# Designing an antibody Fv against Phage Head-Tail Attachment

The target is Phage Head-Tail Attachment, from Hyphomicrobiales: MSFLDDIPDLIADALGDDFLDAVLTRETVGAPDPATPWEPGAVTTTSYPCKAINDEWASSYLAGGLVNAGDCKVLVLASTLIVEPAPGDRITVRDETFTVVPEGRGQPAVSTDPAKATWTLRASR

The starting Fv, with each chain numbered sequentially, is: VH: QVQLQQSGPEVVKPGASVKMSCKASGYTFTDYYTHWVRQKPGQGLDWIGYIFAGPGVTDYDEKFKGKATLTSDTSTSTAYMELSSLRSEDTAVYYCARFDYLYPKKKKKDYWGQGTLVTVSS VL: DIVMTQSPDSLAVSLGERVTMNCKSSQSSGPFPYGDGSRAWYQQKPGQSPKLLIYWASRRASGVPDRFSGSGSGTDFTLTISSVQAEDVAVYYCQQELARPTFGGGTKLEIK

Co-folded model of the target and the binder:
């Protein structure tokens, strides 16, 4: 019997809301053109679909660490996102966009639960 | 009540383009993906792509890139799909849909439009 | 992308018989809560849009009769109808909604 059999119910009891459609966007900077190496390379934006929820409820449920005033928590279902989130990524949910903030004050930018069912993003508007 | 209302049937000739609509009501259109699914006569369901109208993000199955173009009008809560360079094998019913993902304790609901029949005949 | 393979392509059974149909995904979806929560079964009657029957591999959607049940984990999933009724004549599709939604090819159920 997997200890994971009970995790959906525990999460559902604590959340109380549905996970919503969301998108994580990531910018990458390509190598400079060899002909103009003094200019920055092209910026590419890639979008990754996922399911997520944002609000203070998510922050209080996942409170294994402190948050800054004004920070938001965004909970992402890990199986719905094909990349690992990172600082500087942006996530849009409920028509609001948040930026994953760098690690600070001993607080990670990205964490996960023991079952690896979710990503927890520390983010700011 | 959540509702997806699709435009009426189309009969077109090979080589033409068609643009169909999917009007959403009963929910905040910009908060959800609108998916599009093709069903050829007597065949299964093929996912075409989605539009996320809030951020303006689209994605397509590889076989529909260059064939389908997804757009939206947030002021009317309407998603659009344009199919180009139509051929007889594009004859199908085309659905729009919203697929909710709920945590297991809540009942999941999906919402489908009634489908738009596109017939490509010479 | 995830490929969903259904079997059999069609079934013909008598009223009241038990029916089982299968769906296999090309990848494991991972553990709860997300992997199995993305797995569904749809019923489509002639001339109608698909209707959700089962989600999260085994949960019945609202209004779905007890005779419908789903099971499975990893790559193998089943839909069972314990006692087929006349109104169950339809095509049944499995679905997985990881990254991009994908559907199985369908299993057609008929009454002989």
């Amino acid at each position: 019997m997997s200890f994971l059999d009970d995790i959906p119910d525990l999460i559902a009891d604590a959340l109380g809301d549905d996970f919503l459609d969301a998108v994580l966007t990531r910018e990458t900077v390509g190598a400079p053109d060899p002909a103009t190496p003094w200019e920055p390379g092209a910026v590419t934006t890639t979008s990754y679909p996922c399911k997520a929820i944002n609000d203070e409820w998510a922050s209080s449920y996942l409170a294994g660490g402190l948050v800054n005033a004004g920070d938001c928590k965004v909970l992402v279902l890990a199986s719905t996102l094909i990349v690992e989130p990172a600082p500087g990524d942006r996530i849009t949910v409920r028509d609001e966009t948040f930026t994953v903030v760098p690690e600070g004050r001993g607080q990670p930018a990205v964490s996960t639960d023991p079952a690896k069912a979710t990503w927890t993003l520390r983010a700011s508007r | 009540q959540v509702q997806l209302q699709q435009s009426g049937p189309e009969v077109v000739k090979p080589g033409a383009s068609v643009k169909m609509s999917c009007k959403a009501s009963g929910y905040t259109f910009t908060d959800y993906y609108t998916h599009w699914v093709r069903q050829k006569p007597g065949q299964g369901l093929d996912w075409i792509g989605y539009i996320f109208a809030g951020p303006g993000v689209t994605d397509y199955d590889e076989k529909f890139k260059g064939k389908a173009t997804l757009t939206s009008d947030t002021s009317t809560s309407t998603a659009y799909m344009e199919l180009s360079s139509l051929r007889s094998e594009d004859t199908a019913v085309y659905y729009c849909a919203r697929f909710d993902y709920l945590y297991p304790k809540k009942k999941k609901k999906d919402y489908w439009g009634q489908g738009t029949l596109v017939t490509v005949s010479s | 992308d995830i490929v969903m393979t259904q079997s059999p392509d069609s079934l013909a059974v008598s009223l009241g018989e038990r029916v089982t149909m299968n769906c296999k995904s090309s990848q494991s979806s991972g553990p709860f809560p997300y992997g199995d929560g993305s797995r569904a079964w749809y019923q489509q009657k002639p001339g109608q849009s698909p209707k959700l029957l089962i989600y999260w591999a085994s949960r019945r959607a609202s209004g779905v009769p007890d005779r419908f049940s789903g099971s499975g984990s990893g790559t193998d999933f089943t839909l069972t109808i314990s006692s087929v009724q006349a109104e169950d004549v339809a095509v049944y599709y499995c679905q997985q909604e990881l990254a991009r939604p994908t559907f199985g090819g369908g299993t057609k159920l008929e009454i002989k």

Every structure and binding effect here is a computed prediction, and none has been measured.

## The heavy chain around the target's strands

The heavy F52D candidate is likely to bind far less avidly than the starting Fv, our initial working design. In CDR-H2, heavy Phe52 rests on the target strand formed by Asp21, Ala22 and Val23. With aspartate, the Fv has no reliable placement. Putting a negative charge near target Asp21 while removing the ring is a plausible cause.

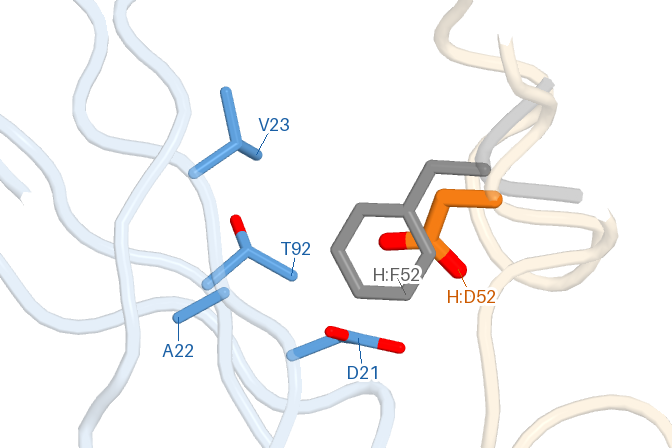
Heavy F52D overlaid on the earlier pose by target Asp21, Ala22, Val23 and Thr92, with the old side chain gray, the new one orange and the target blue. Dashes in these pictures mark polar contacts in a single prediction; only those that persist from model to model count as bonds in the text.

Heavy F99Q makes for a much worse predicted binder. Heavy Phe99, at the base of CDR-H3, only grazes target Lys51, yet glutamine leaves the binding mode uncertain. So small a contact doesn't explain the loss, though the ring may help support the loop.

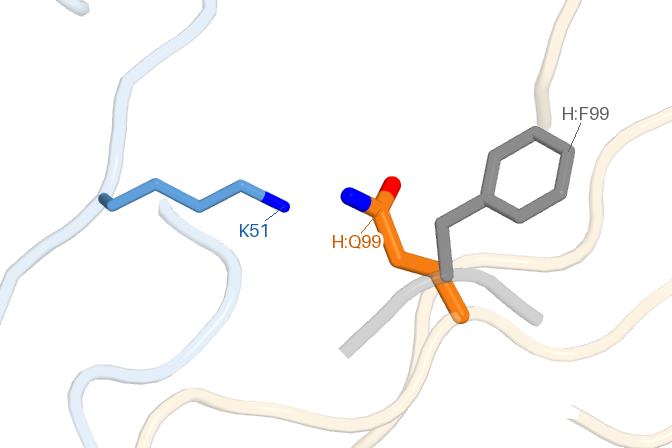
Heavy F99Q overlaid on the earlier pose near target Lys51.

Per the model, binding after heavy Y33E moves sharply downward. Heavy Tyr33, in CDR-H1, lies against target Asp21 and Pro49, hydrogen bonds to Asp21 through its backbone and also bonds to the backbone of Ala22. Glutamate yields no convincing complex, probably because it trades a flat packing surface for a charge that Asp21 repels.

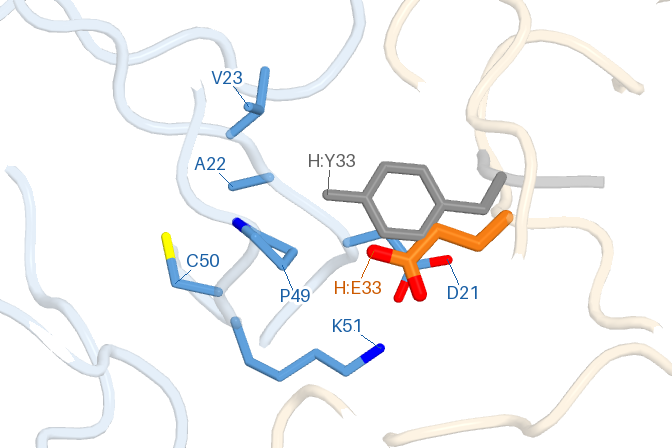
Heavy Y33E beside target Asp21 to Val23 and Pro49 to Lys51.

According to the prediction, heavy F52Q with light P31E and L98S binds far worse than the working design. The swaps remove the heavy Phe52 ring from the target strand, shrink light Leu98 where it meets target Ser79, and add a charge at light Pro31, which has no stable contact. No dependable pose emerges, and the blame cannot be assigned to one swap.

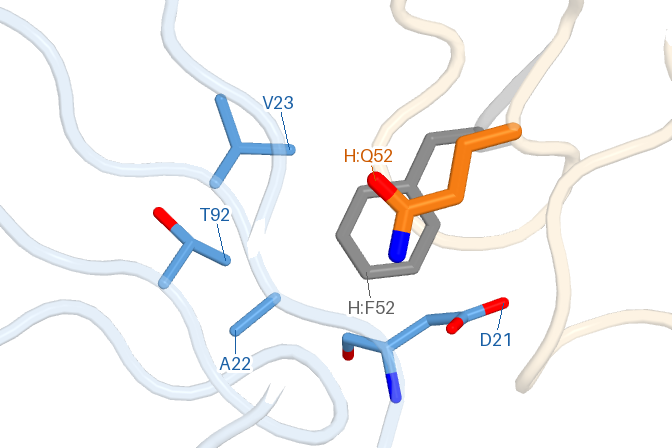
Heavy F52Q by target Asp21, Ala22, Val23 and Thr92.

Next to the working design, the candidate with heavy F52E, P55V and Y103F is expected to bind much worse. Heavy Pro55 originally sits on target Thr92, and heavy Tyr103 on Ile11, Ala12, Phe19 and Leu77. The model cannot place this variant with confidence. Glutamate at 52 is a suspect, given the aspartate result, but it isn't isolated here.

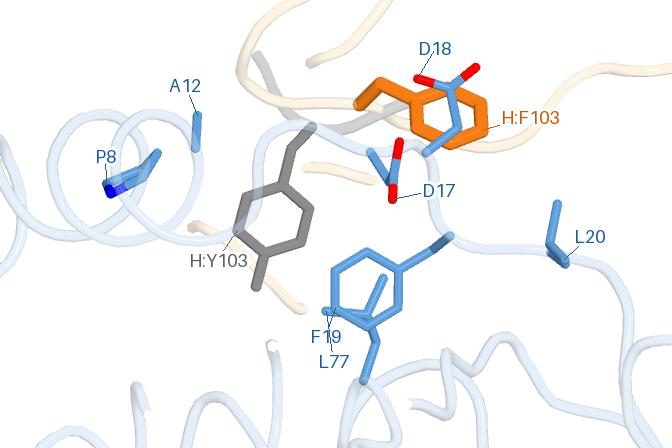
Heavy Y103F overlaid on the earlier pose among target Pro8, Ala12, Asp18, Phe19 and Leu77.

Heavy Y33F is likely to be strongly beneficial for binding, and this candidate becomes the working design. Losing the hydroxyl costs the hydrogen bond to target Ala22, but heavy Phe33 keeps its backbone bond to Asp21 and now covers Ala22 and Val23 as well as Asp21 and Pro49. That largely nonpolar patch seems to suit a plain ring.

The surroundings adjust too. Heavy Asp31 reaches target Leu20 and heavy Phe99 gains a backbone hydrogen bond to Lys51, while heavy Phe52 leaves target Asp21 and light Tyr34 leaves Ser79.

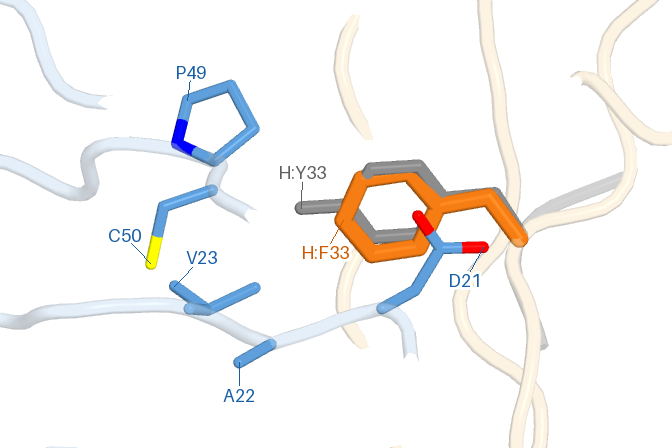
Heavy Y33F with target Asp21, Ala22, Val23, Pro49 and Cys50.

## CDR-H3 and the neighboring light loops

The candidate with heavy P104Y and K105R plus light F32Y is likely to bind about as well as the working design, so Y33F remains the only swap kept. Heavy Pro104 just brushes target Asp9, whereas tyrosine contacts Ala12, Leu15, Asp18 and Phe19. Heavy Arg105 pairs with target Asp13, replacing the lysine's links to Asp6 and Asp9. Light Tyr32 keeps the contact with target Trp119 and adds Lys116 and a hydrogen bond to Glu84. The extra contacts bring no clear predicted gain.

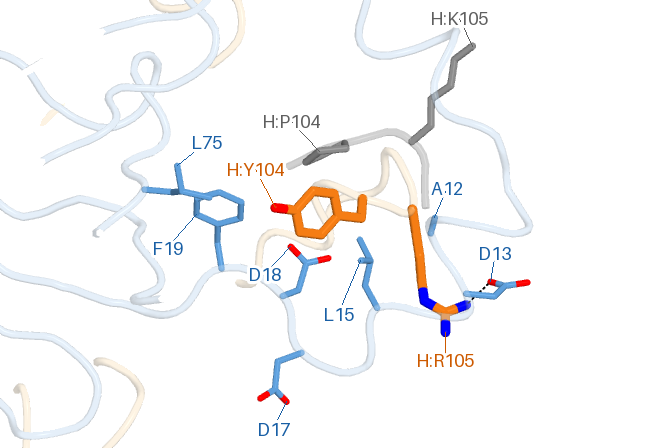
Heavy P104Y and K105R near target Ala12, Asp13, Leu15, Asp18 and Phe19, with the old binder overlaid on the new pose.

Light L98Y makes for a worse binder in the model. In the working design, light Leu98 of CDR-L3 nestles against target Thr80, Leu81 and Ile82. Tyrosine hydrogen bonds to the Ile82 backbone but loses Thr80, and the Fv shifts. The larger ring may fit this hydrophobic spot less comfortably.

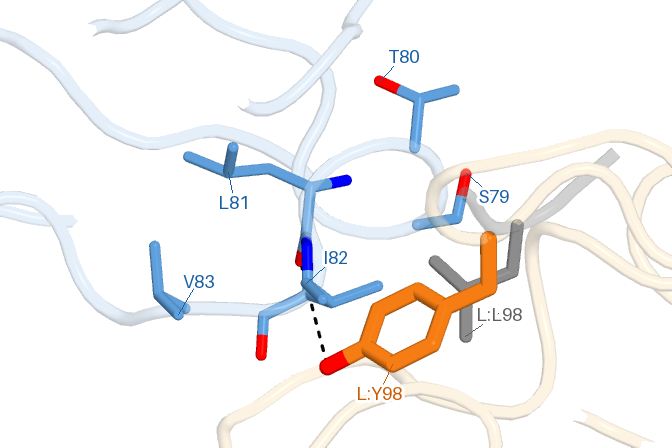
Light L98Y along target Ser79 to Val83.

Per the model, binding after heavy Y103F alone moves neither up nor down. In the working design, heavy Tyr103 leans on target Asp18, while phenylalanine settles against the nonpolar Pro8, Ala12 and Phe19. The hydroxyl looks dispensable, but nothing is gained and tyrosine stays.

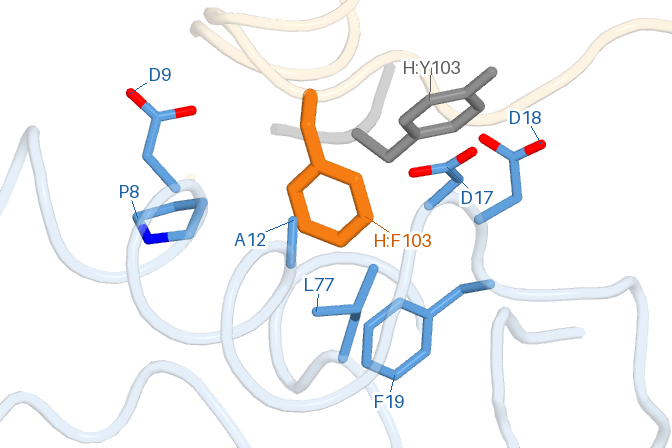
Heavy Y103F with target Pro8, Ala12, Asp18 and Phe19.

## CDR-H1 and CDR-H2 on the Asp21 strand

According to the prediction, heavy F33H and F52E with light G37A binds far worse than the working design. Heavy Phe33 and Phe52 both cover target Ala22 and Val23, whereas light Gly37 only skims Ser79. The variant has no trustworthy pose. A more polar ring and an acid over the same patch are a likely cause, though the swaps cannot be separated.

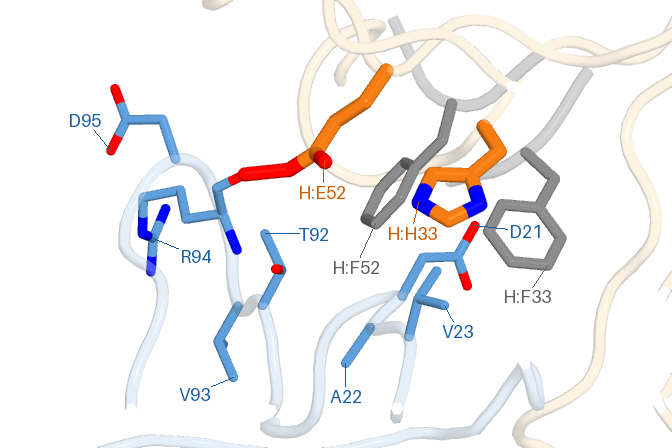
Heavy F33H and F52E by target Asp21 to Val23 and Thr92 to Asp95.

## The tip of CDR-H3

Next to the working design, heavy P104H is predicted to bind about equally well. Histidine replaces proline's faint contact with target Asp9 with a backbone hydrogen bond to Asp18. The pose moves, and heavy Lys106 forms a salt bridge with target Asp9. The loop apparently has several comparable ways to meet this acidic surface, and the swap is not kept.

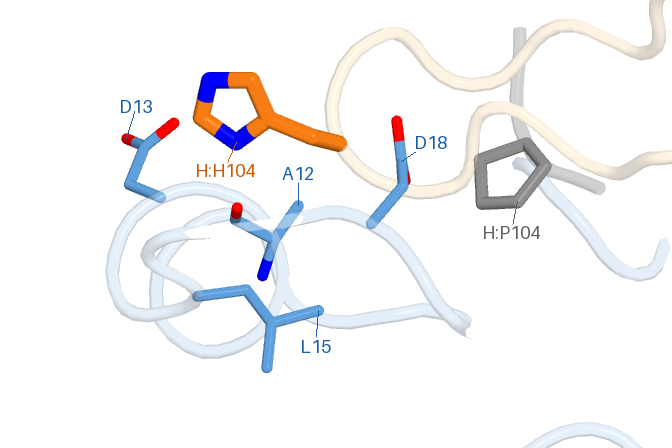
Heavy P104H near target Ala12, Asp13, Leu15 and Asp18, with the old binder overlaid on the new pose.

Heavy Y103E is likely neutral for binding, and the working design stands. Like the tyrosine, glutamate touches target Asp18, now bringing two negative charges together. The contacts don't explain why that is tolerated, although nearby heavy lysines could offset it.

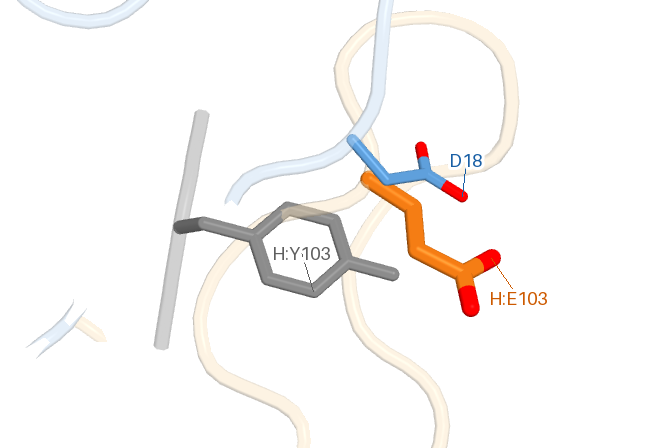
Heavy Y103E next to target Asp18, with the old binder overlaid on the new pose.

## CDR-L1 and the central heavy contacts

The light Y34F candidate is likely to bind about as avidly as the working design. Light Tyr34 lies on target Ala115, Lys116 and Ala117, and phenylalanine moves over to Ser79. Neither placement seems preferable, so tyrosine stays.

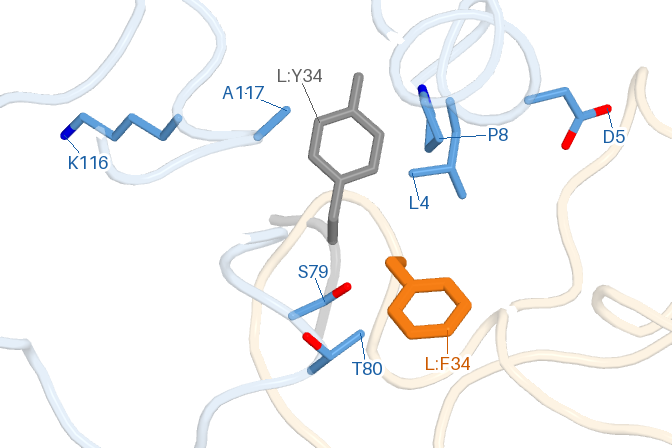
Light Y34F with target Ser79, Thr80, Lys116 and Ala117.

Combining heavy Y32N and Y101N with light Y34F makes for a worse predicted binder. Heavy Tyr32 covers target Leu20 and Asp21, but asparagine hardly reaches Asp21. Heavy Tyr101 spans target Lys51, Leu77 and Thr80 and hydrogen bonds to Ser79, while its replacement meets only Leu20. Light Phe34 contacts target Ser79 and Ala117.

The Fv shifts, and the backbone bonds from heavy Asp31 to target Asp21 and from heavy Phe99 to Lys51 disappear. Since Y34F alone is neutral, losing one or both heavy tyrosines probably does the damage.

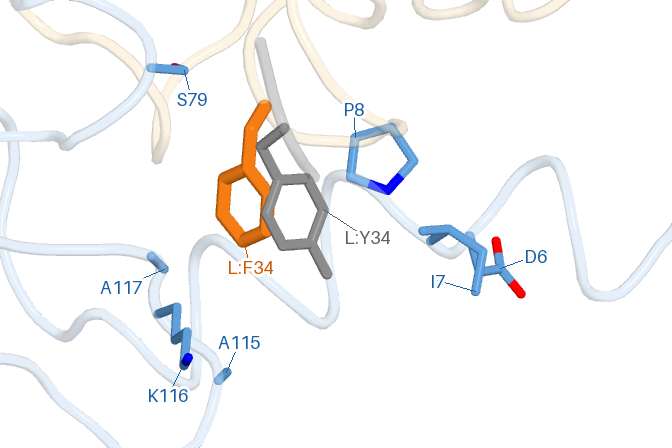
Light Y34F with target Pro8, Ser79 and Ala115 to Ala117.

Per the model, binding after heavy D31G and F99I with light Y34H moves downward. Heavy Gly31 loses the aspartate's contact with target Leu20 and its backbone bond to Asp21. Heavy Ile99 loses the bond to target Lys51, and light His34 leaves Ala115 to Ala117 for glancing contacts with Asp5 and Asp9.

In the shifted pose, heavy Phe33 also loses its bond to target Asp21, and heavy Asp100 comes near that same acid. The grip on the strands appears to loosen, though no one swap can be blamed.

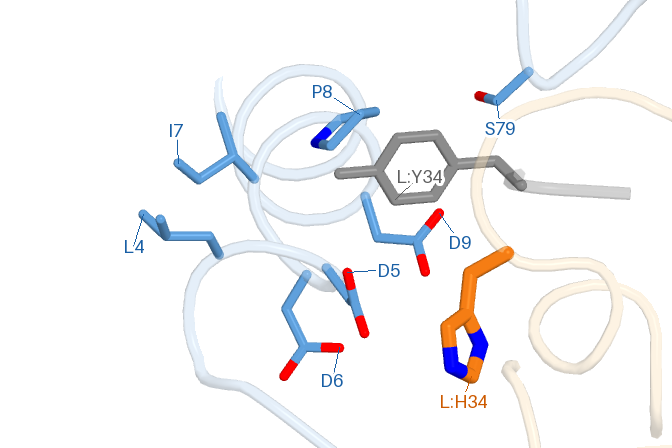
Light Y34H near target Leu4 to Asp9 and Ser79.

## CDR-H2 and CDR-L2

According to the prediction, heavy P55V binds essentially no differently from the working design. Valine keeps proline's contact with target Thr92 and adds contact and a backbone hydrogen bond with Asp95, in the adjoining loop. Unlike proline, it has a backbone NH to offer. Heavy Thr30 also reaches target Asp95 and heavy Val57 meets Val23, but the swap is not adopted.

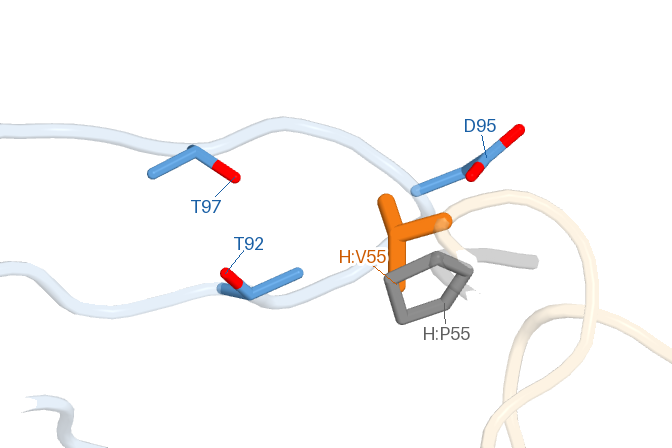
Heavy P55V by target Thr92, Asp95 and Thr97.

Next to the working design, heavy F52Q and P55V with light R59L is predicted to bind better, and all three swaps are kept. Heavy Gln52 gives up the ring's contact with target Ala22, retains Val23 and Thr92, and hydrogen bonds to the Thr92 backbone. An uncharged amide is a reasonable partner for a strand's available backbone. Heavy Val55 moves from target Thr92 to Asp95, again forming a backbone bond. Light Leu59 rests on target Met1, abandoning the arginine's salt bridges with Asp6 and Asp9 and its bond to the Asp5 backbone.

P55V alone is neutral, so the gain presumably needs F52Q, R59L or some combination. F52Q also appears in an earlier, far weaker prediction, with heavy Tyr33 and different accompanying swaps, so context matters.

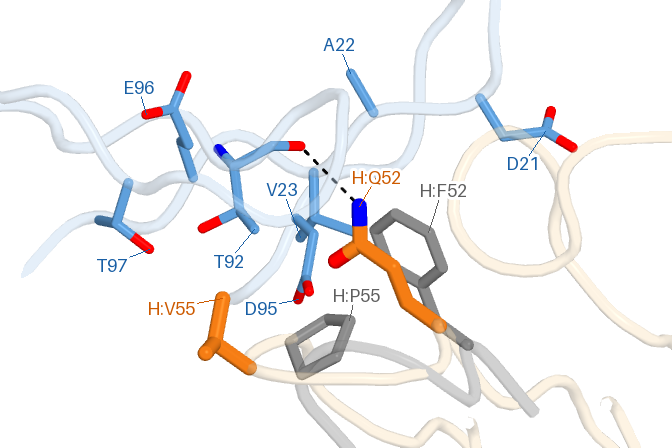
Heavy F52Q and P55V by target Asp21 to Val23, Thr92 and Asp95.

## What this target wants

The best design carries heavy Y33F, F52Q and P55V plus light R59L. It has a confidently modelled interface and is predicted to bind far better than the start.

Its sequence is: VH: QVQLQQSGPEVVKPGASVKMSCKASGYTFTDYFTHWVRQKPGQGLDWIGYIQAGVGVTDYDEKFKGKATLTSDTSTSTAYMELSSLRSEDTAVYYCARFDYLYPKKKKKDYWGQGTLVTVSS VL: DIVMTQSPDSLAVSLGERVTMNCKSSQSSGPFPYGDGSRAWYQQKPGQSPKLLIYWASLRASGVPDRFSGSGSGTDFTLTISSVQAEDVAVYYCQQELARPTFGGGTKLEIK

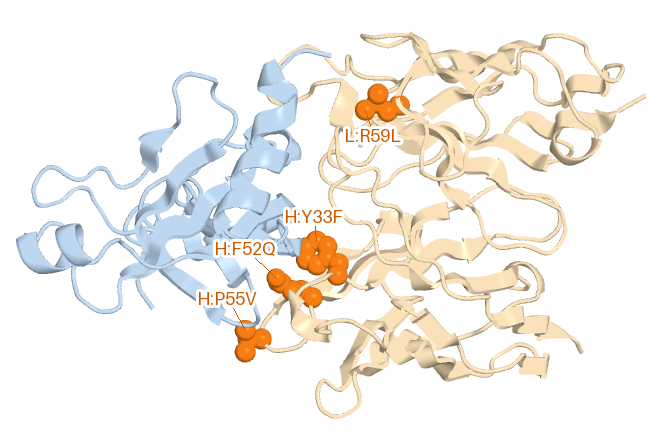
The final complex, with the target pale blue, the binder pale orange and the changed side chains as orange spheres.

Above all, the predictions favor a nonpolar ring at heavy 33 over target Ala22, Val23 and Pro49. Around it, they favor preserving the backbone bonds from heavy 31 and 33 to target Asp21, and from heavy Phe99 to Lys51. Heavy Tyr32 and Tyr101 look worth keeping, though they are only changed together. Light 98 does better with leucine than tyrosine against target Thr80 and Ile82.

Heavy 52 can be phenylalanine, or glutamine in the company of heavy Phe33, heavy Val55 and light Leu59. Heavy 103 and 104 and light 34 tolerate the single swaps tried. Lysines in CDR-H3 complement target Asp13 and Asp18, although the best design does without the salt bridges from light 59.

The predictions argue against acids at heavy 33 or 52, near target Asp21, and against glutamine at heavy 99. They also give little reason to chase extra contacts at the CDR-H3 tip, where several new interactions leave modelled binding about the same.